Varying a nanobody against antibiotic biosynthesis monooxygenase

Here is our target, an antibiotic biosynthesis monooxygenase: MVKKAIWVMLKAKPGKEAEVEAFLSQGGAMANEEPLTVNWYGVKIAPGMYGVFDTFADEEGRDAHLNGEIAKALMASAPDLFSNEIKIEKMEVLASK

And here is our starting binder, a nanobody of 125 residues: EVQLLESGGGEVQPGGSLRLSCAASGFTFSDYGMSWYRQAPGKQREWVSTIFTSGLPMYAESVKGRFTISRDNAKNTLYLQMSSLRAEDTAVYYCAKPPDPNTYVFGGSGDDLYWGQGTLVTVKP

Co-folded model of the target and the binder:
């Protein structure tokens, strides 16, 4: 049962949309290697606008993800790919099925 | 009431080093990711570095390898160790706190964050 989540909104720099989509696909593949990350969704909200929503059983799993390779890749790629300041929002899951 | 008091700024020669401090009060310091921003004369404020509650640091590309962010939760203090300083590092440096403990912020100009009054770093030509 998931109880914790993260949301990140990502705005691609003009002309970087394909690279951002490839980055998100890679993130999904990397998430399979994170045993404490229960769900991981890279989503396209609109042209040039993306997000990541991921879920964890507890705070330990969420902290492990934030210290993991996906989070490091996001930080390293942010100057090249995204035009917004990046807010990592920690959340509690109130309901899931 | 949230208070952030930066100190440690001053004049330094190119290639020199400074250590900035930010004394924090009015909130549970250890629960928050903390950041440094800077603003050069006539420019927009820019992100320098963020440190997570776990201690994981992040840096703007322009300072990576030269600056080290750290925290001492027992003293409620955020630090920025600056080395190999250049003229373009001349700015007022601000300690910044997000509005709530659930948010980490990096990049941009930090308009939604709480800031201190800043400390001036001048790198002499």
């Amino acid at each position: 049962m998931v109880k914790k989540a993260i949301w990140v909104m990502l705005k691609a720099k003009p002309g970087k949309e394909a690279e951002v989509e490839a980055f998100l696909s890679q993130g999904g593949a990397m998430a399979n290697e994170e045993p404490l990350t229960v769900n991981w969704y890279g989503v396209k909200i609109a042209p040039g606008m993306y997000g990541v929503f991921d879920t964890f059983a507890d705070e330990e799993g969420r902290d492990a993800h934030l210290n993991g390779e996906i989070a490091k890749a996001l930080m390293a790629s942010a100057p090249d790919l995204f035009s917004n300041e990046i807010k990592i929002e920690k959340m509690e899951v109130l309901a899931s099925k | 009431e949230v208070q952030l008091l930066e100190s440690g700024g001053g004049e330094v020669q190119p290639g020199g080093s400074l250590r900035l401090s930010c004394a924090a009060s009015g909130f549970t310091f250890s629960d928050y990711g903390m950041s440094w921003y800077r603003q050069a004369p006539g420019k927009q404020r820019e992100w320098v570095s963020t440190i997570f509650t776990s201690g994981l640091p992040m840096y703007a590309e322009s300072v990576k390898g030269r600056f080290t962010i750290s925290r001492d939760n027992a003293k409620n203090t955020l630090y920025l160790q600056m080395s190999s300083l250049r003229a373009e590092d001349t700015a007022v440096y601000y300690c910044a706190k997000p509005p709530d403990p659930n948010t980490y912020v990096f990049g941009g100009s930090g308009d939604d964050l709480y800031w201190g009054q800043g400390t001036l770093v001048t790198v002499k030509p």

The site combines a target strand, Ile86 to Lys90, with the preceding loop residue Glu85 and a helical surface bearing Leu66, Asn67 and Met75. The binder's CDR3 loop lies along the strand, where its Asn102, Tyr104 and Phe106 make backbone hydrogen bonds with target Lys90, Ile88 and Ile86, respectively. From CDR2, Leu56 and Met58 rest on the helical surface.

Every structure and binding effect we discuss is computed, with nothing measured at the bench. Numbering runs sequentially along each chain, without an antibody scheme. All changes are in the binder, and each candidate is built on the best design so far and compared with it.

1. Honestly, the Tyr104Glu mutant looks like an improvement in predicted binding. This CDR3 residue keeps its backbone bond to target Ile88 and still lies against target Lys90, but now forms a salt bridge with that lysine, the likely source of the gain. Binder Phe52 also meets Ile88, and binder Thr53 hydrogen-bonds to Lys90. We carry Glu104 forward.

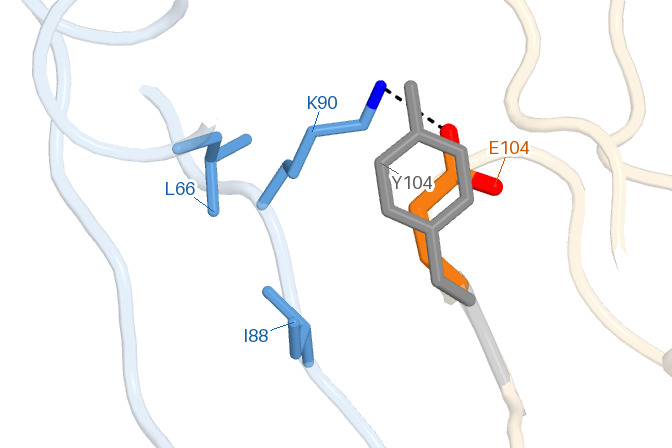
Tyr104Glu is shown with target Leu66, Ile88 and Lys90, the old side chain in gray, the new one in orange and the target's residues in blue. Only one of the repeated predictions is pictured each time, with dashes for its possible hydrogen bonds; only those that persist from model to model count as bonds in the text.

2. The Ser54Met + Gly110Ser variant is expected to show weaker binding than the best design so far. In CDR2, methionine lies against target Asp63 and Leu66, where serine only grazed Asp63. In CDR3, Ser110 presses on target Glu85 and hydrogen-bonds to it. These closer contacts don't explain the loss, and we keep neither change.

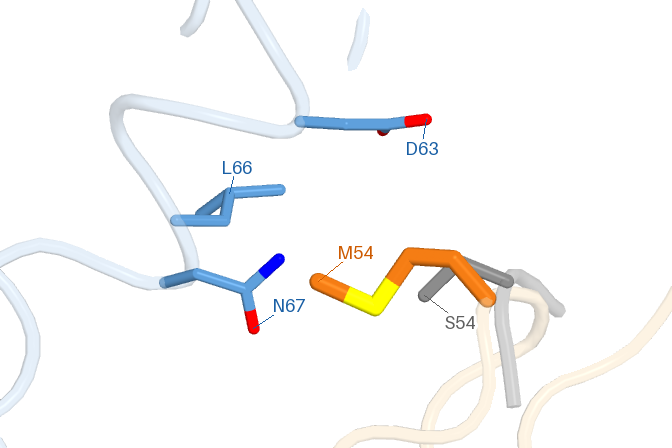
Ser54Met is shown with target Asp63, Leu66 and Asn67.

3. Should the binder carry Glu104Tyr + Val105Trp, its predicted affinity falls sharply. No reliable complex emerges, so we know only the old contacts: Glu104 paired with target Lys90, and Val105 against target Glu85. Tyrosine cannot make that salt bridge, and a bulky tryptophan next door may add to the trouble.

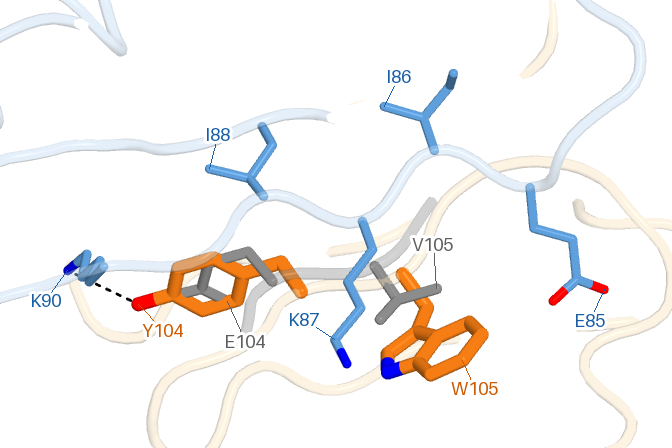
Glu104Tyr + Val105Trp is shown with target Glu85 through Ile88 and Lys90.

4. As a result of Phe52Ala + Ser109Tyr, some computed affinity is lost. Removing the CDR2 ring ends its contact with target Ile88, while CDR3 position 109 only brushes target Glu85 with either side chain. Binder Thr53 also loses its hydrogen bond to target Lys90, although binder Asp111 and Asp112 pick up contacts. Lost hydrophobic packing is a plausible cause, but we can't separate the two changes.

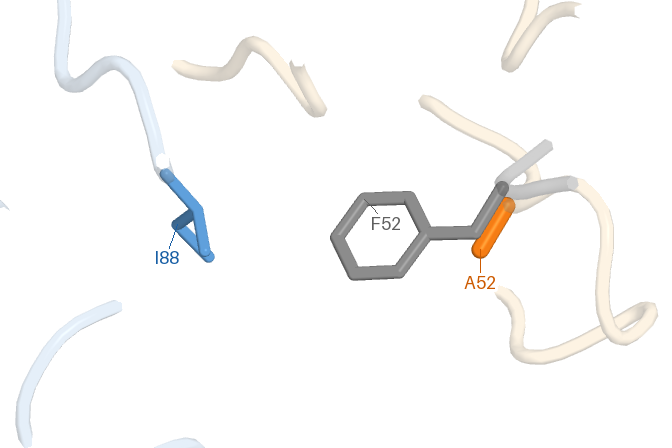
Phe52Ala is shown with target Ile88.

5. Taken alone, the Met58Ala variant is predicted to bind about as tightly as the best design so far. Alanine still reaches target Met75 from CDR2, suggesting that the long side chain is dispensable. Elsewhere, binder Ser54 and Phe106 gain contacts with target Asn67 and Ala78, while binder Thr103 lets go of target Glu89. The best design so far stands.

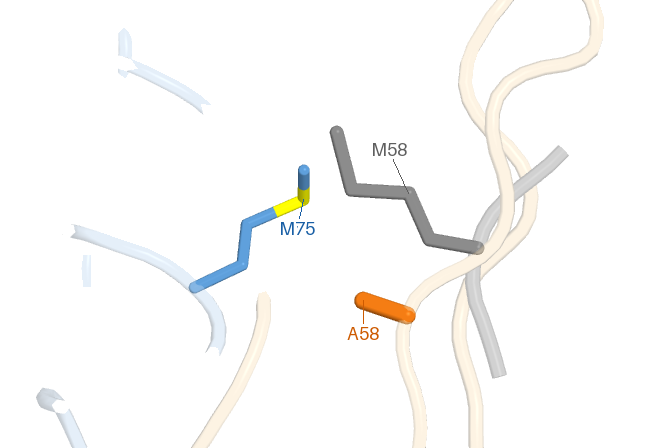
Met58Ala is shown with target Met75.

6. The binder with Met58Ala + Gly107Leu is predicted to outbind the best design so far. Ala58 again touches target Met75. In CDR3, where glycine merely skimmed target Glu85, leucine settles into a hydrophobic patch of target Ala78, Pro79, Phe82 and Ile86. Since Met58Ala alone is about neutral, covering that patch probably supplies the gain. We carry both changes forward.

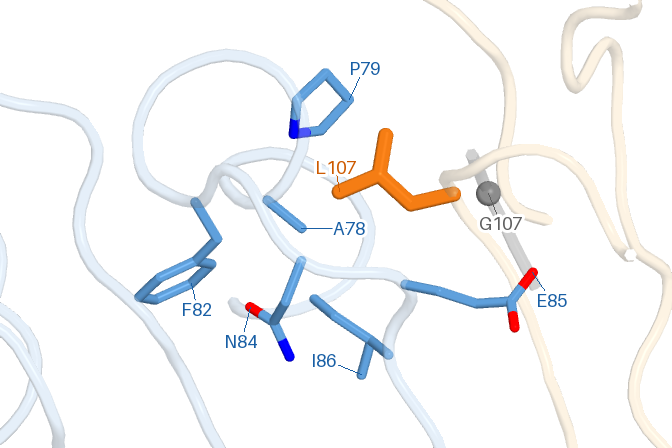
Gly107Leu is shown with target Ala78, Pro79, Phe82, Glu85 and Ile86.

7. Honestly, the Val105Trp mutant looks like a step backward in modelled affinity. Tryptophan keeps valine's contact with target Glu85 and adds target Lys87, and other binder residues gain contacts too, so the contacts don't account for the decline. Perhaps a compact, beta-branched valine better suits this strand-like stretch of CDR3.

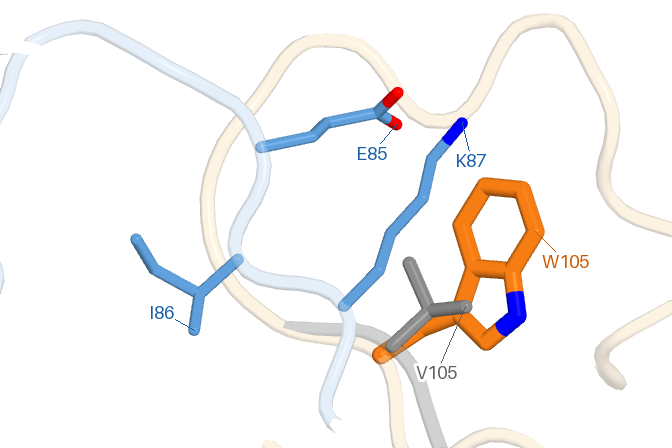
Val105Trp is shown with target Glu85, Ile86 and Lys87.

8. The Asn102Asp + Glu104Asp variant is expected to bind more weakly than the best design so far. Both positions keep their backbone bonds to the target strand, but Asp104 loses the packing and salt bridge with target Lys90. Aspartate has glutamate's charge and is one methylene shorter, so reach seems to matter, though Asn102Asp may share the blame.

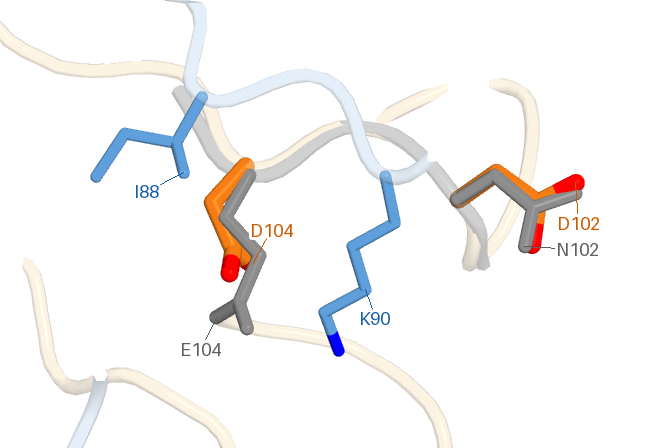
Asn102Asp + Glu104Asp is shown with target Ile88 and Lys90.

9. Should the binder carry Pro101Trp + Asn102Asp, its computed affinity drops steeply. Beforehand, Pro101 sits at the edge of target Lys90 and Asn102 bonds to that lysine's backbone; afterward, the binder can't be placed with confidence. Trading a rigid proline for a large aromatic residue may reshape CDR3, but neither change is tested alone.

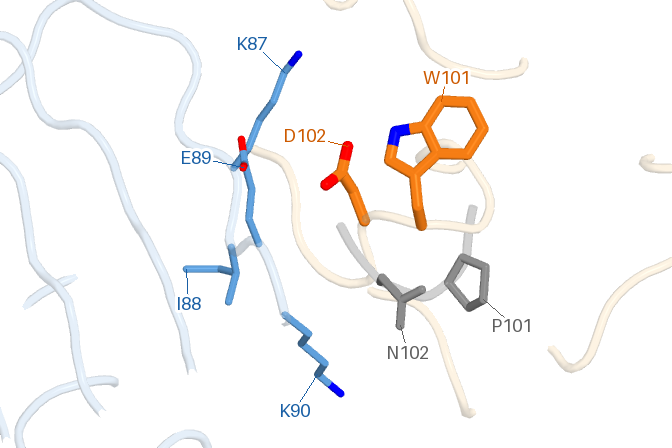
Pro101Trp + Asn102Asp is shown with target Lys87 through Lys90.

10. As a result of Phe106Arg + Ser109Asp, a great deal of predicted affinity is lost, and the binding mode becomes uncertain. Phe106 had rested on target Ala78, Ile86 and Ile88, a nonpolar surface that should suit a charged arginine poorly. Ser109 had hardly met target Glu85, but an aspartate there could be repelled by it. Either effect may contribute.

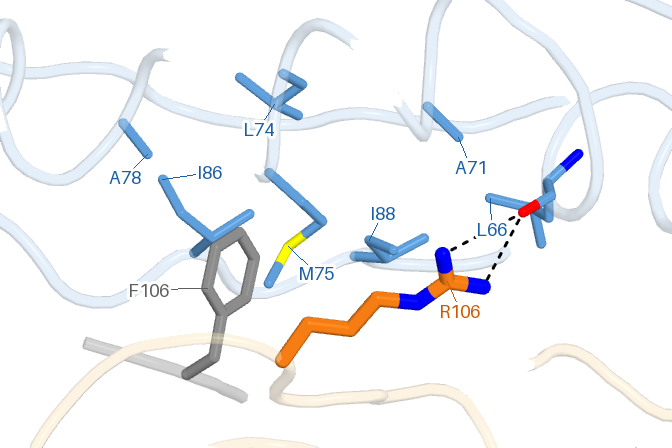
Phe106Arg is shown with target Leu66, Met75, Ala78, Ile86 and Ile88.

11. Taken as a pair, Tyr59Leu + Thr103Tyr is predicted to bind less tightly than the best design so far. CDR2 position 59 gives up a faint contact with target Pro79, and CDR3 position 103 shifts its packing from target Lys87 to Glu89. These modest rearrangements offer no clear cause.

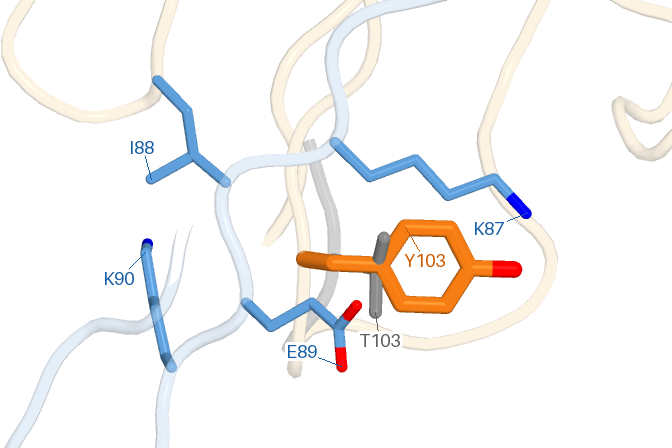
Thr103Tyr is shown with target Lys87 through Lys90.

12. The binder with Glu104Asn badly underperforms the best design so far in predicted binding, and gives no trustworthy complex. Here we have a single change to interpret. Asparagine is shorter than glutamate and neutral, so it cannot form the salt bridge with target Lys90. Tyrosine lacks that bridge too, yet docks in the starting design, perhaps because it offers more packing surface.

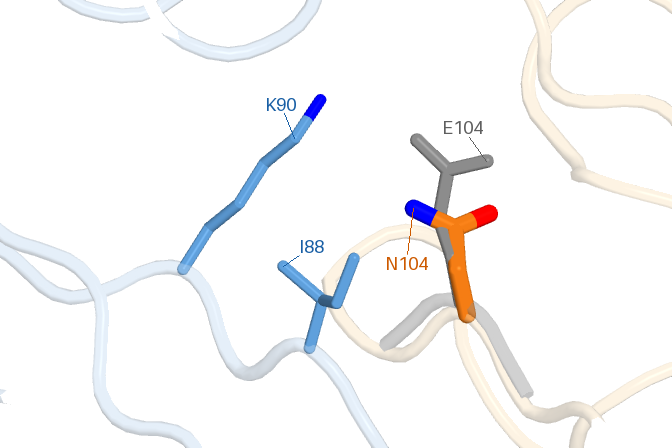
Glu104Asn is shown with target Ile88 and Lys90.

13. Honestly, the Glu104Arg + Ser109Gly mutant looks like a long step backward in computed affinity. We have no dependable structure, but arginine would put a positive charge where glutamate paired with target Lys90, so repulsion is a reasonable guess. Replacing Ser109, on the fringe of target Glu85, with glycine may also loosen the loop.

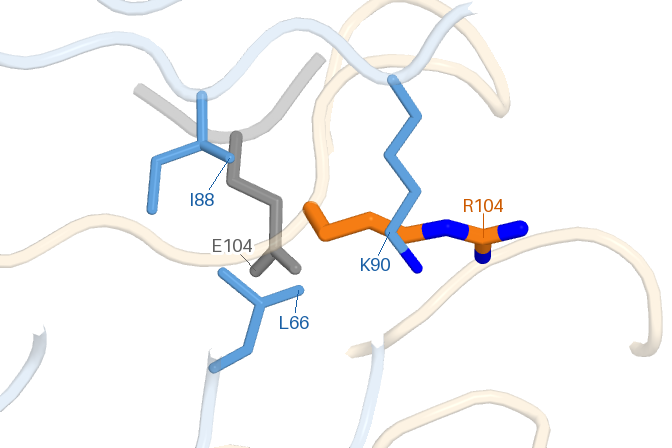
Glu104Arg is shown with target Leu66, Ile88 and Lys90.

14. The Ser54Thr + Glu104Tyr variant is expected to show weaker binding than the best design so far. Thr54 turns a glancing contact with target Asn67 into packing and a hydrogen bond. Tyr104 keeps the backbone bond to target Ile88 and leans on that residue, but abandons target Lys90. The missing salt bridge probably outweighs whatever threonine adds.

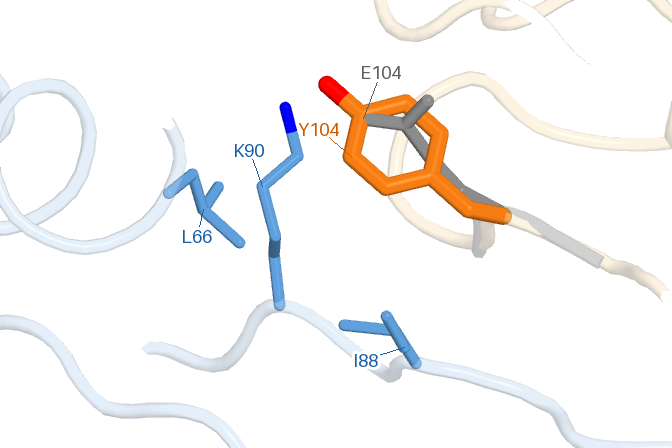
Glu104Tyr is shown with target Leu66, Ile88 and Lys90.

15. Should the binder carry Asn102Phe + Leu107Thr, its predicted affinity holds roughly steady. Phe102 keeps the backbone bond to target Lys90, which needs no particular side chain. Thr107 gives up leucine's hydrophobic contacts and instead hydrogen-bonds to the backbone of target Asn84 and Ile86. Polar bonds may be standing in for packing, although Phe102 could also affect the balance. We stay with Asn102 and Leu107.

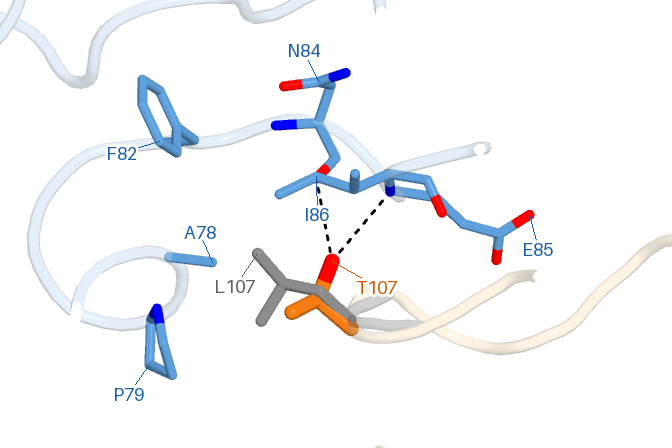
Leu107Thr is shown with target Ala78, Pro79, Phe82, Asn84 and Ile86.

16. As a result of Pro101Lys + Gly108Ser, modelled affinity declines. Lys101, like proline, scarcely reaches target Lys90. Ser108 gains packing and a hydrogen bond with target Glu85, but binder Val105 and Gly110 lose their hold on that same residue, and binder Phe106 leaves target Ile88. The new bond may come at the expense of the surrounding loop's fit.

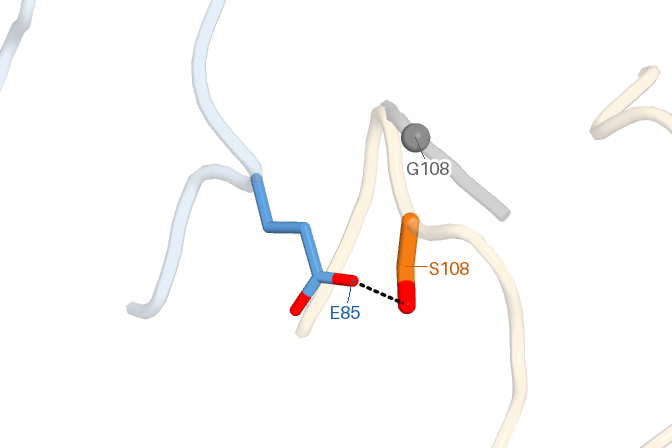
Gly108Ser is shown with target Glu85.

17. Taken alone, the Gly108His variant is predicted to bind far less tightly than the best design so far, with no convincing docked arrangement. Glycine makes only marginal contact with target Glu85, so its value probably lies in its small size or backbone freedom. Histidine may crowd this part of CDR3 or keep it from turning.

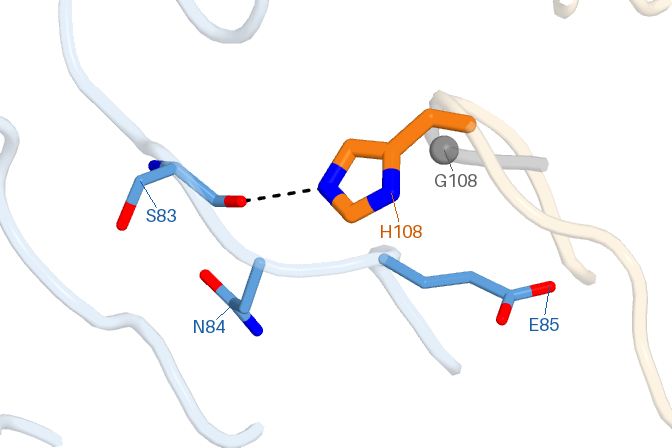
Gly108His is shown with target Ser83, Asn84 and Glu85.

18. The binder with Leu107Met + Asp112Gly is predicted to outbind the best design so far by a wide margin. Methionine covers the same target residues as leucine, Ala78, Pro79, Phe82 and Ile86, while position 112 loses a slight contact with target Lys87. That doesn't explain so large a gain. Flexible methionine may fit more snugly, or glycine may relax CDR3 and remove a charge that initially sat near target Glu85. We carry both forward without knowing which matters more.

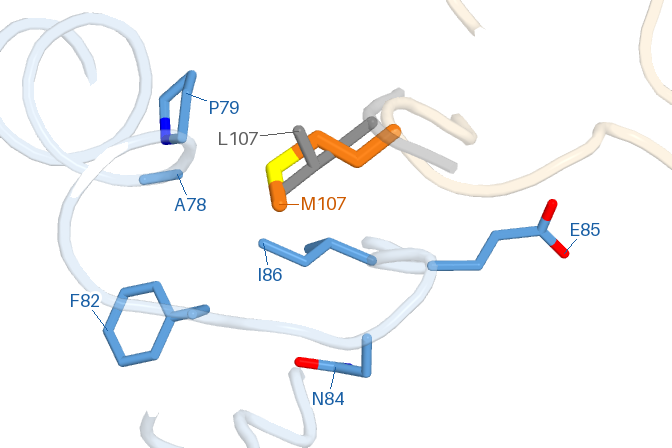
Leu107Met is shown with target Ala78, Pro79, Phe82 and Ile86.

19. Honestly, the Pro57Phe + Ala58Phe mutant looks like a major setback in predicted binding. Phe57 loses proline's light touch on target Met75, while Phe58 still rests on that residue. Framework residues Trp47 and Lys64 lose their contacts with target Pro79 and Ala76, and binder Met107 parts from target Phe82. Extra bulk in CDR2, or the missing proline, may shift the binder on the helical surface. We keep neither change.

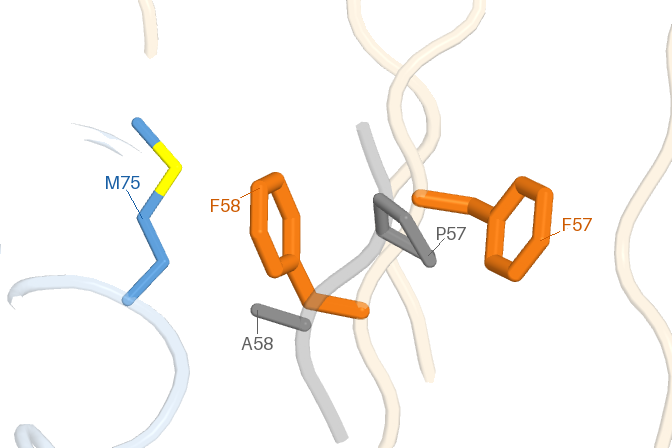
Pro57Phe + Ala58Phe is shown with target Met75.

So the best design overall is candidate 18, which differs from the start by Met58Ala + Tyr104Glu + Gly107Met + Asp112Gly. Its complex is modelled with confidence, and its predicted binding is far better than that of the starting design.

Here is its sequence: EVQLLESGGGEVQPGGSLRLSCAASGFTFSDYGMSWYRQAPGKQREWVSTIFTSGLPAYAESVKGRFTISRDNAKNTLYLQMSSLRAEDTAVYYCAKPPDPNTEVFMGSGDGLYWGQGTLVTVKP

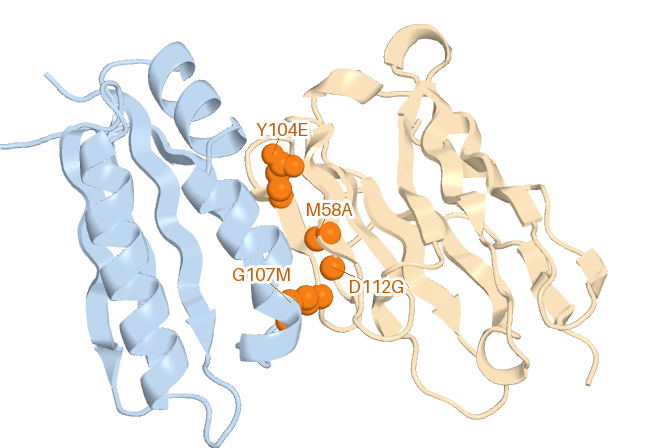
The whole final complex is shown with the target in pale blue, the binder in pale orange and the side chains that differ from the start as orange spheres.

What, then, does this target want? The predictions favor a CDR3 that pairs with the target strand through the backbone of binder positions 102, 104 and 106. At 104 they favor glutamate, which has both the charge and the length to engage target Lys90. They favor phenylalanine at 106, against target Ala78, Ile86 and Ile88, and a hydrophobic side chain at 107, against target Ala78, Pro79, Phe82 and Ile86. Methionine there, together with Gly112, does best, though threonine may offer a polar alternative to leucine. On the helical surface, binder Phe52, Leu56 and Ala58 gather around target Met75, and alanine is enough at 58.

The predictions also favor keeping binder Val105 compact and Gly108 as glycine. On the less direct evidence of paired changes, they argue against replacing Pro101, putting a charge at 106, shortening the acid or reversing the charge at 104, and loading positions 57 and 58 with aromatic rings. Added contacts alone are a poor guide, since several candidates touch more of the target and are still predicted to bind it less well.